Scientist: The target is holo-[acyl-carrier-protein] synthase from Clostridiaceae: MIYGMGCDIAQVSRIEKVFEKPAHLSRCFTPRECAYLLGHPQRIAGAFAAKEAFAKALGTGFRGFTLLDVEVLRDEWGRPFITADSLRKVLTLANICDSLRVLLSISHEKEYAVATCILERAHSH

The starting minibinder is: GISEKKLRKLARLVKRFVRENDVSEDDPEALRKLLRFIRKIGRKYLGIKSEDELIDFILELQEYFARKRTDELNAATNAVLHELIR

In silico complex, binder last:
């Protein structure tokens, strides 16, 4: 059963201006994320859009948690995913009792990145 | 960094602005007004003049509201950051 869906778009040039300083990047992205993102504005735009899409899919926006609390990494096939530990933390902070499965997709062009997020309600037990 | 005492004062001004202007994260005009207000008080009380300093201040406010569990204000300041990036 689908719990929620969200979508977001981020402009790469604006992302570059905001996050060209590593100090700004590290306040919104974890060290593991920064290792992948630093110096790559298109990657940063994708990750930012993914976090925003996730918050929209939850239906809460960033209430109780921040961008830094959501960790988006890539698997060995390059697919984006939210780490289990960060998901658990965010659901606790947002006071959400549901068990949720997260599906992410990120696409980008020269100037824009788009992310979509679908949250599925997992069966308990 | 901004002292906790000064940050608390400025956060209170932001909270009042959000309430009095009925700021919603779905209202871009209200978010632009909030951004202008944040820039104004940053300039007045912190001497902020650059965009980098403004981004630092917005992030400080966001982190403050998250720590204080003021969810609507946390969401509003995140939406202001999003407005800079959109």
């Amino acid at each position: 059963m689908i719990y929620g869906m969200g979508c977001d778009i981020a402009q790469v040039s604006r992302i570059e201006k905001v996050f060209e300083k590593p100090a700004h990047l590290s306040r919104c992205f974890t060290p593991r994320e920064c290792a992948y993102l630093l110096g790559h504005p298109q990657r940063i735009a994708g990750a930012f859009a993914a976090k925003e899409a996730f918050a929209k899919a939850l239906g809460t926006g960033f209430r109780g948690f921040t961008l830094l609390d959501v960790e988006v990494l890539r698997d060995e096939w390059g697919r984006p995913f939210i780490t289990a530990d960060s998901l658990r933390k965010v659901l606790t902070l947002a006071n959400i009792c549901d068990s949720l499965r997260v599906l992410l997709s990120i696409s980008h062009e020269k100037e824009y990145a788009v992310a979509t997020c679908i949250l599925e309600r997992a069966h308990s037990h | 960094g901004i002292s906790e005492k000064k940050l608390r004062k400025l956060a209170r001004l932001v909270k009042r602005f959000v309430r009095e202007n009925d700021v919603s994260e779905d209202d871009p005009e209200a978010l632009r007004k909030l951004l202008r207000f944040i820039r104004k008080i940053g300039r007045k009380y912190l001497g902020i003049k650059s965009e980098d300093e403004l981004i630092d201040f917005i992030l400080e406010l966001q982190e403050y509201f998250a720590r204080k569990r003021t969810d609507e204000l946390n969401a509003a300041t995140n939406a202001v950051l999003h407005e800079l990036i959109r």

Colleague: All structures and binding changes here are computed predictions, with none measured.

Scientist: D56S in the binder: good idea or bad idea?

Colleague: Neither, really; predicted binding holds steady. On helix 3, serine gives up aspartate's salt bridge to target R27 but keeps the hydrogen bond to target H24, so that charge seems dispensable. The starting design remains the incumbent.

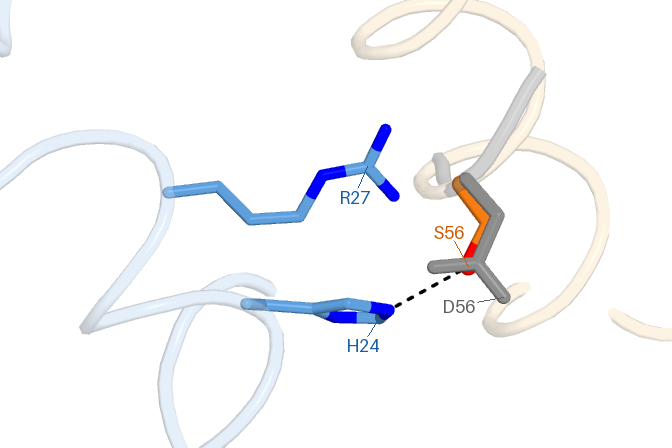
D56S beside target H24 and R27, with the old side chain gray, the new one orange and target residues blue. Throughout, dashed lines are the polar contacts of just the one model drawn; the discussion ignores those that don't recur across predictions.

Scientist: Is E60D likely to hurt the interaction?

Colleague: No, it is predicted to help, and it becomes the incumbent. Both acids on helix 3 form a salt bridge with target R27. The shorter aspartate may hold it with less flexibility, but the contacts alone don't explain the gain.

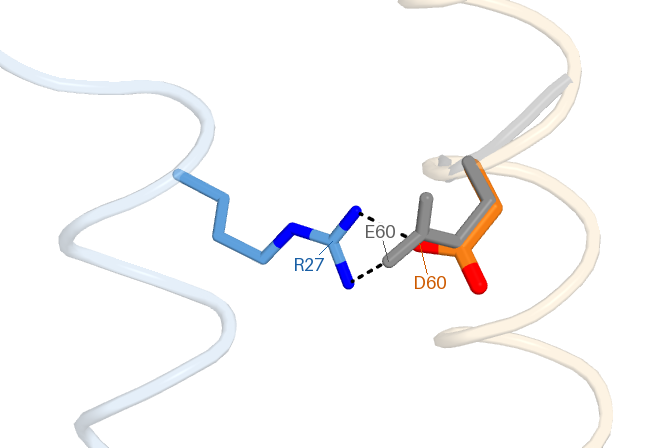
E60D beside target R27.

Scientist: Is R8E+L59M+D71G an improvement over the incumbent?

Colleague: No, it's a predicted step backward. Binder position 8, on helix 1, has no steady target contact either way. Methionine adds target H24 to leucine's packing against R27. On helix 4, glycine loses aspartate's packing against target R63 and its hydrogen bond to the G64 backbone, which binder N74 picks up. No single replacement can be blamed.

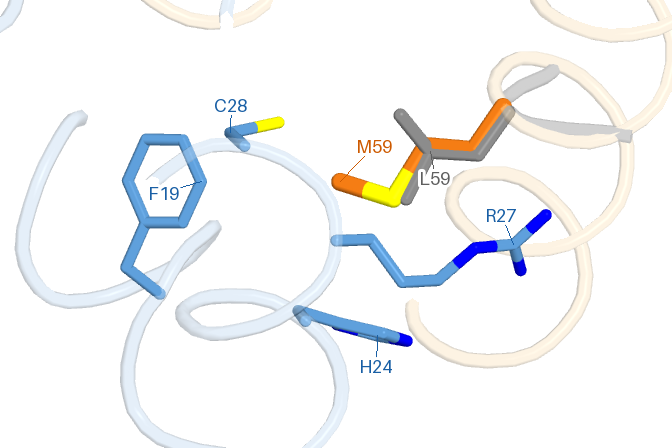
L59M among target F19, H24, R27 and C28.

Scientist: What's the verdict on H82Y?

Colleague: Unfavorable: weaker predicted binding. On helix 4, tyrosine still packs against target F48 and E52, but trades histidine's hydrogen bond to target D8 for one to E52. Binder N78 loses its own bond to E52, suggesting that the larger ring disturbs this polar network.

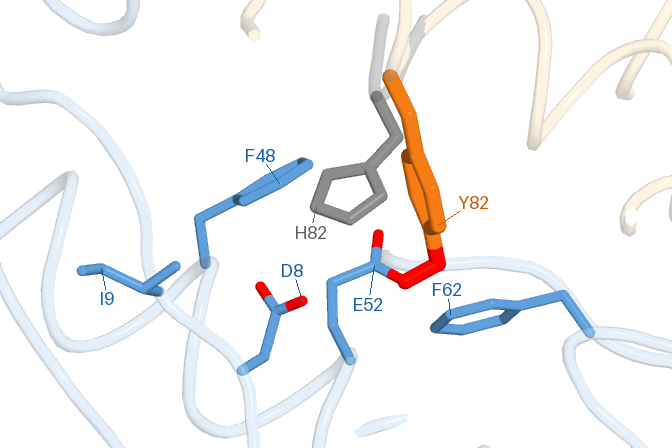
H82Y among target D8, I9, F48, E52 and F62.

Scientist: Is A66V+N78H a stronger binder than the incumbent?

Colleague: Yes, it's predicted to be stronger, and both replacements carry forward. On helix 4, histidine keeps asparagine's hydrogen bond to target E52 and extends its packing from target F62 to E52 and L67. A polar ring plausibly suits this partly charged, partly greasy site. Valine on helix 3, like alanine, only grazes the target, though binder Q62 now rests against target T66. The credit can't be divided.

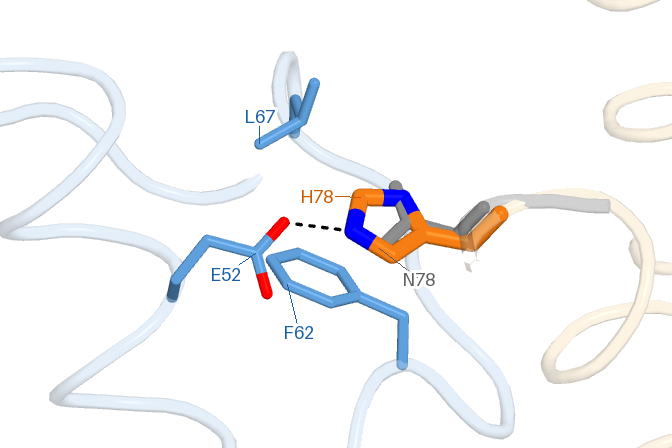
N78H among target E52, F62 and L67.

Scientist: Would I55A+D56E+E72T tighten or loosen the grip?

Colleague: Loosen it greatly, in the prediction. Alanine gives up isoleucine's packing against target V18 and H24, glutamate loses aspartate's bonds to target H24 and R27, and threonine drops a salt bridge to target R63. Both helices 3 and 4 lose contacts, so the damage may be shared.

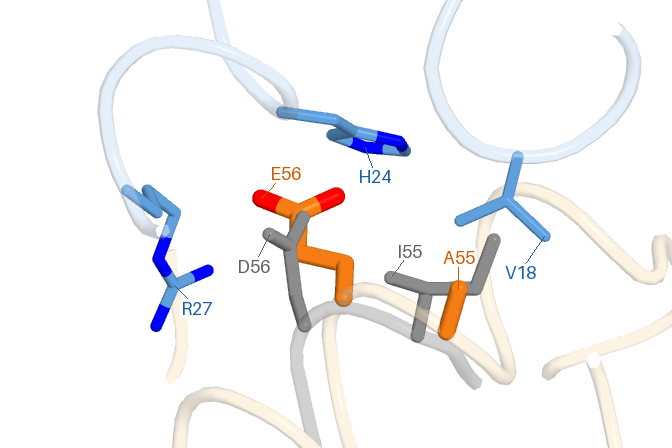
D56E and I55A beside target V18, H24 and R27.

Scientist: R69K: good idea or bad?

Colleague: Neither; modelled binding is about the same, so the incumbent stays. This loop arginine only brushes target L93, and lysine has no steady contact, so there seems little to lose.

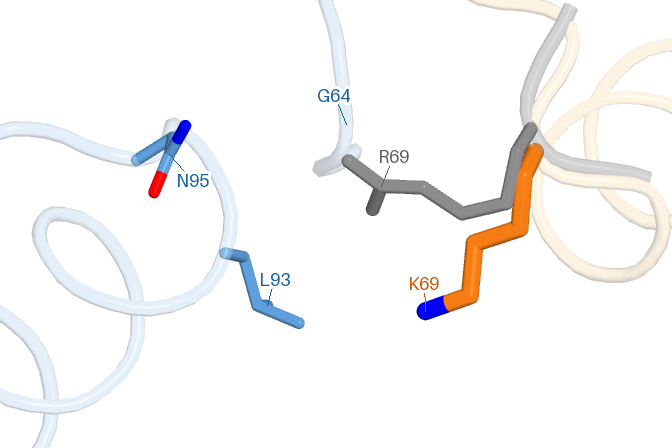
R69K near target G64, L93 and N95.

Scientist: Is E25Q+L59M+N74S likely to hurt?

Colleague: No, it should help, by the prediction, and this is the new incumbent. The loop glutamine trades a salt bridge with target R63 for a hydrogen bond to the target's T60 backbone. Methionine packs against target C28 as well as R27. Serine on helix 4 bonds to the target backbone at both F62 and G64, where asparagine reaches only F62. Binder V66 and D71 also gain packing on that loop, so a closer fit may explain the joint gain.

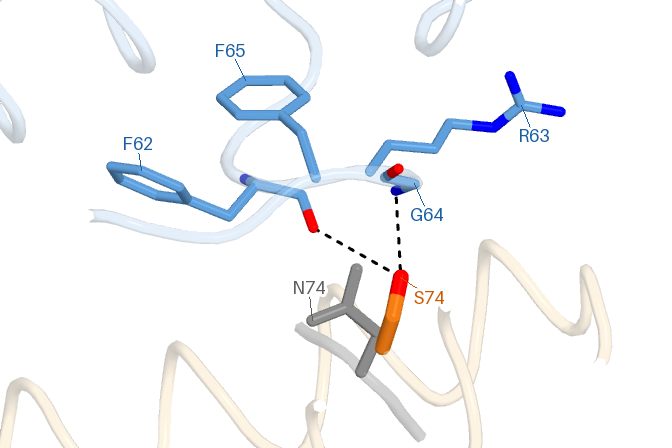
N74S beside target F62, R63, G64 and F65.

Scientist: Is D71G alone an improvement?

Colleague: No, it's predicted to be on par, and isn't kept. Glycine loses most of aspartate's packing against target R63 and G64, which apparently contributes little in this design.

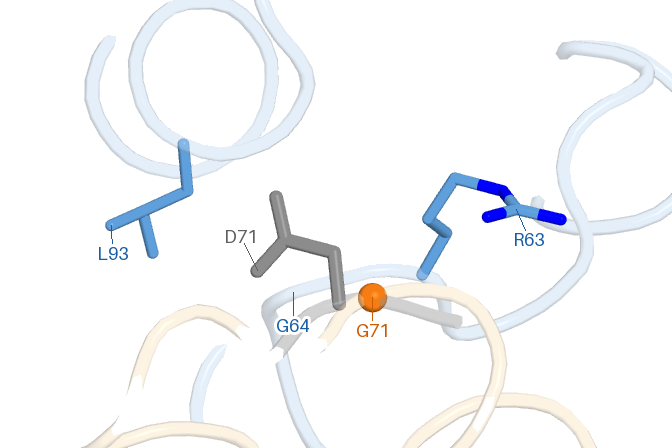
D71G near target R63, G64 and L93.

Scientist: What's the verdict on D56H+D60A+H82N?

Colleague: Very unfavorable: much weaker predicted binding. H56 keeps just a hydrogen bond to target R27, losing the H24 bond and salt bridges to K21 and R27. A60 removes another bridge to R27. N82 loses the bond to target D8 and most packing against F48 and E52. Removing two acids from a basic patch could be costly, but so could losing the ring.

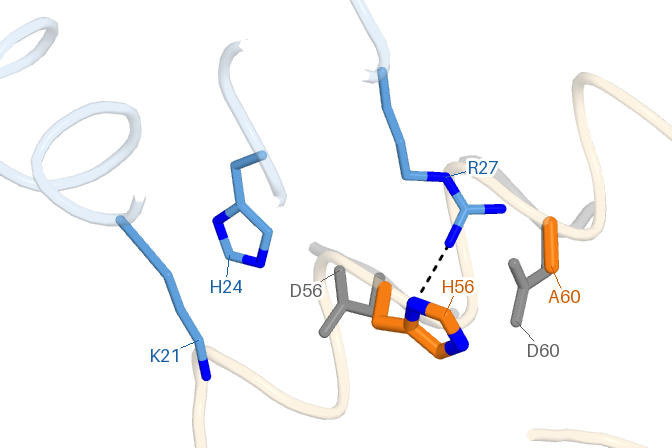
D56H and D60A beside target K21, H24 and R27.

Scientist: Is H78F+E83L a stronger binder?

Colleague: No, it's predicted to be far weaker. Phenylalanine still packs against target F62 and L67 but cannot hydrogen-bond to E52, possibly leaving that acid poorly satisfied. Further along helix 4, position 83 loses its backbone hydrogen bond to target R14. Either change could be responsible.

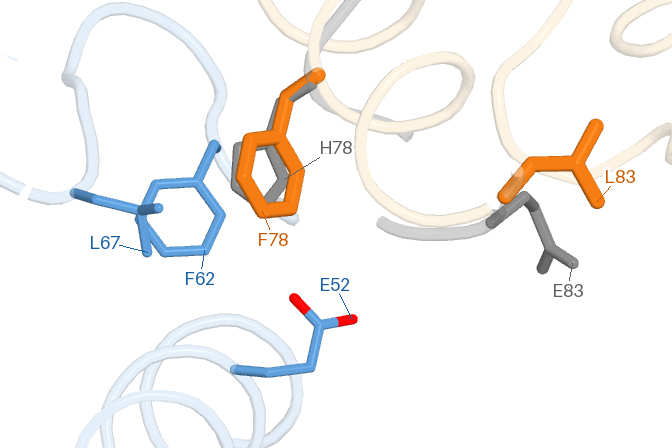
The H78F+E83L variant, with target E52, F62 and L67 drawn.

Scientist: Would R8E+S74N tighten or loosen the grip?

Colleague: Loosen it, according to the prediction. Asparagine keeps serine's bonds to the target's F62 and G64 backbone and adds packing against R63, while binder position 8 still has no steady contact. The contacts don't explain the drop. Both variants with R8E fare worse, but neither isolates it.

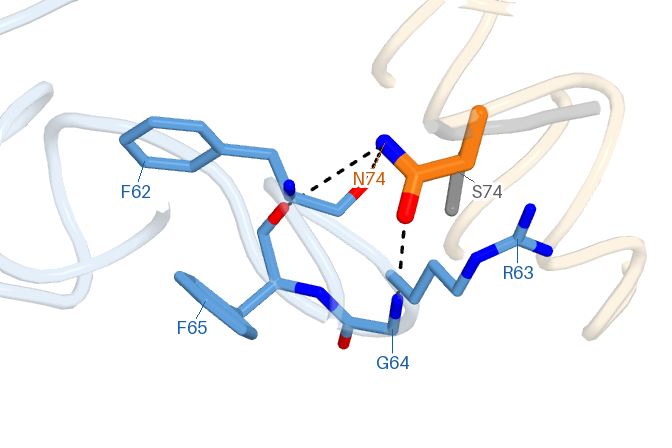
S74N beside target F62, R63, G64 and F65.

Scientist: M59L+I85M: good idea or bad?

Colleague: Neither; predicted binding holds steady and the incumbent stays. Leucine loses contact with target C28. Methionine on helix 4 keeps isoleucine's packing against target V18, F19 and F48 and adds I15, while nearby hydrogen bonds to target D8 and R14 disappear. Gains and losses may cancel.

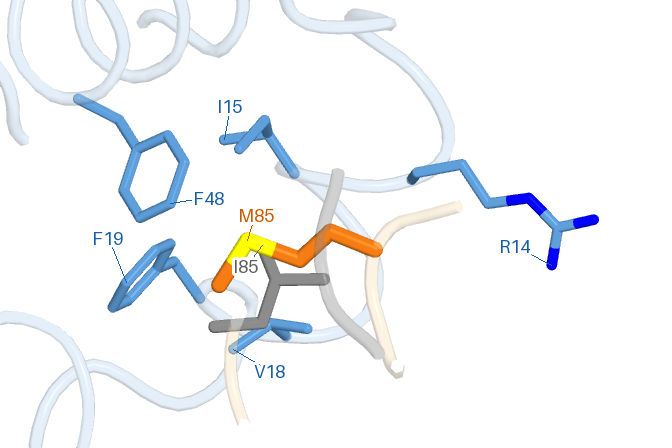
I85M among target R14, I15, V18, F19 and F48.

Scientist: Is R86Q likely to hurt?

Colleague: No, the predicted interaction stays about the same, so it isn't adopted. The terminal arginine only skims target D8, I9, Q11 and R14. Glutamine gains a bond to R14, but through its own backbone, suggesting the side chain matters little.

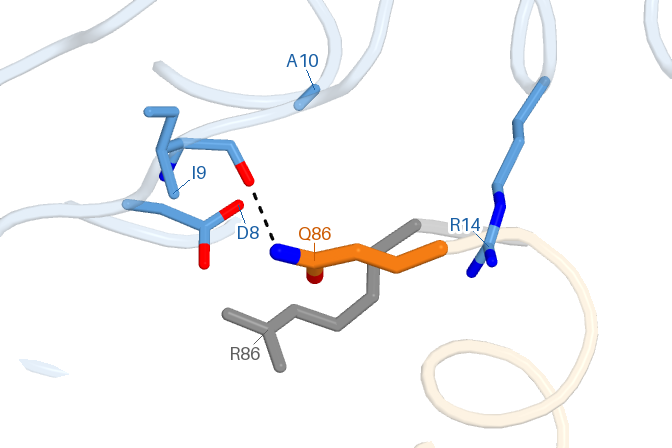
R86Q near target D8, I9, A10 and R14.

Scientist: Is D56S+D71G an improvement?

Colleague: No, it's on par in the prediction, and the incumbent stands. Serine loses the salt bridges to target K21 and R27 but keeps hydrogen bonds to H24 and R27, while glycine sheds packing against target R63 and G64. New contacts from binder D52 and M59 to target H24 may compensate.

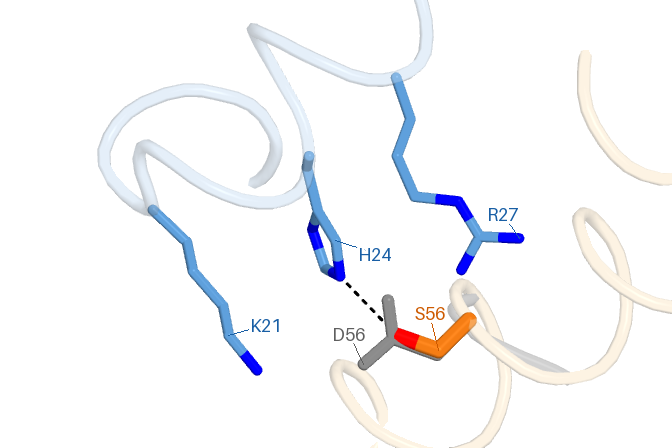
D56S beside target K21, H24 and R27.

Scientist: What's the verdict on D56S alone in this incumbent?

Colleague: Indifferent: no real predicted change, so D56 stays. Serine retains only the bond to target H24. Binder D52 takes over the salt bridge to target K21, and binder D60 and E63 still pair with R27, so the neighboring acids probably cover the loss.

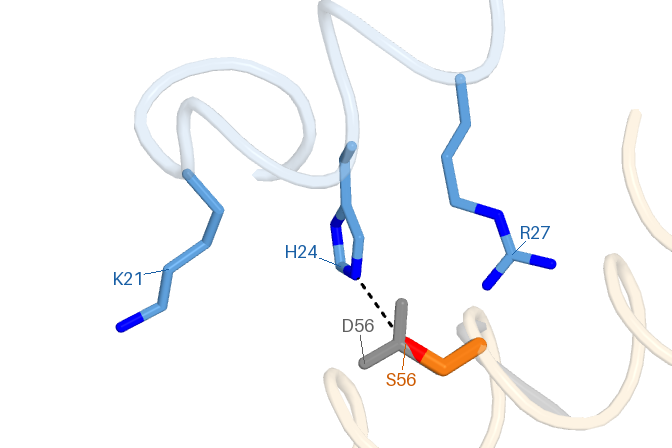
D56S alone, beside target K21, H24 and R27.

Scientist: Is L13E a stronger binder?

Colleague: No, it's predicted to be equivalent, and isn't kept. Neither leucine nor glutamate makes a steady target contact from helix 1, so this says little about the interface.

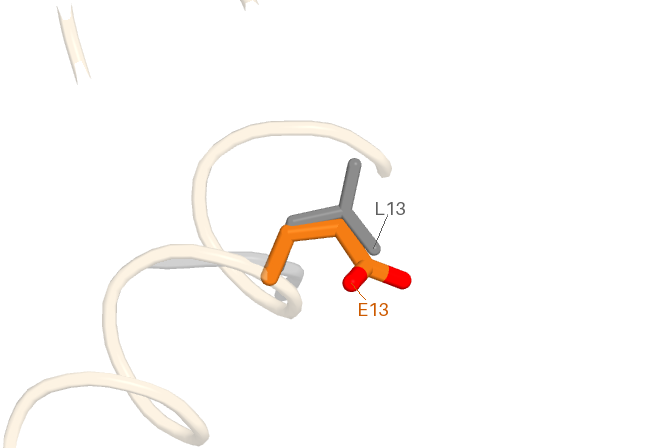
L13E, with no target residue close enough to be drawn.

Scientist: Which design comes out best overall?

Colleague: The one carrying E25Q+L59M+E60D+A66V+N74S+N78H, predicted to bind far better than the start, with a confidently modelled interface.

Its sequence is: GISEKKLRKLARLVKRFVRENDVSQDDPEALRKLLRFIRKIGRKYLGIKSEDELIDFIMDLQEYFVRKRTDELSAATHAVLHELIR

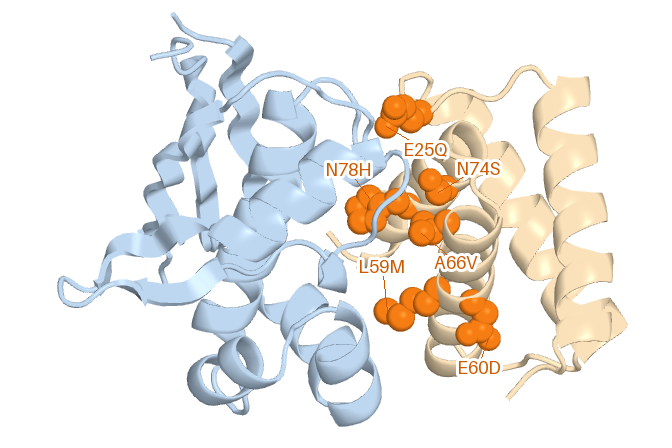
The final complex, with the target pale blue, the binder pale orange and side chains that differ from the start as orange spheres.

Scientist: What does this target want from a binder?

Colleague: The predictions favor an acidic helix 3 facing target R27, with aspartate over glutamate at binder position 60, supported by E63. Binder position 56 accepts aspartate or serine, both bonding to target H24. Hydrophobic side chains at binder positions 55, 59 and 85 cover target V18, F19, C28 and F48.

On helix 4, they favor histidines at 78 and 82, which combine packing with hydrogen bonds to target E52 and D8. Binder S74 bonds to the backbone of the target's F62–G64 loop, with V66 packing alongside. Binder positions 13, 69, 71 and 86 tolerate the replacements tried.

The clearest thing to avoid is tyrosine at 82. The predictions also caution against a nonpolar ring at 78, shrinking I55, stripping several acids from around target R27, and R8E, though that evidence comes only from combined replacements.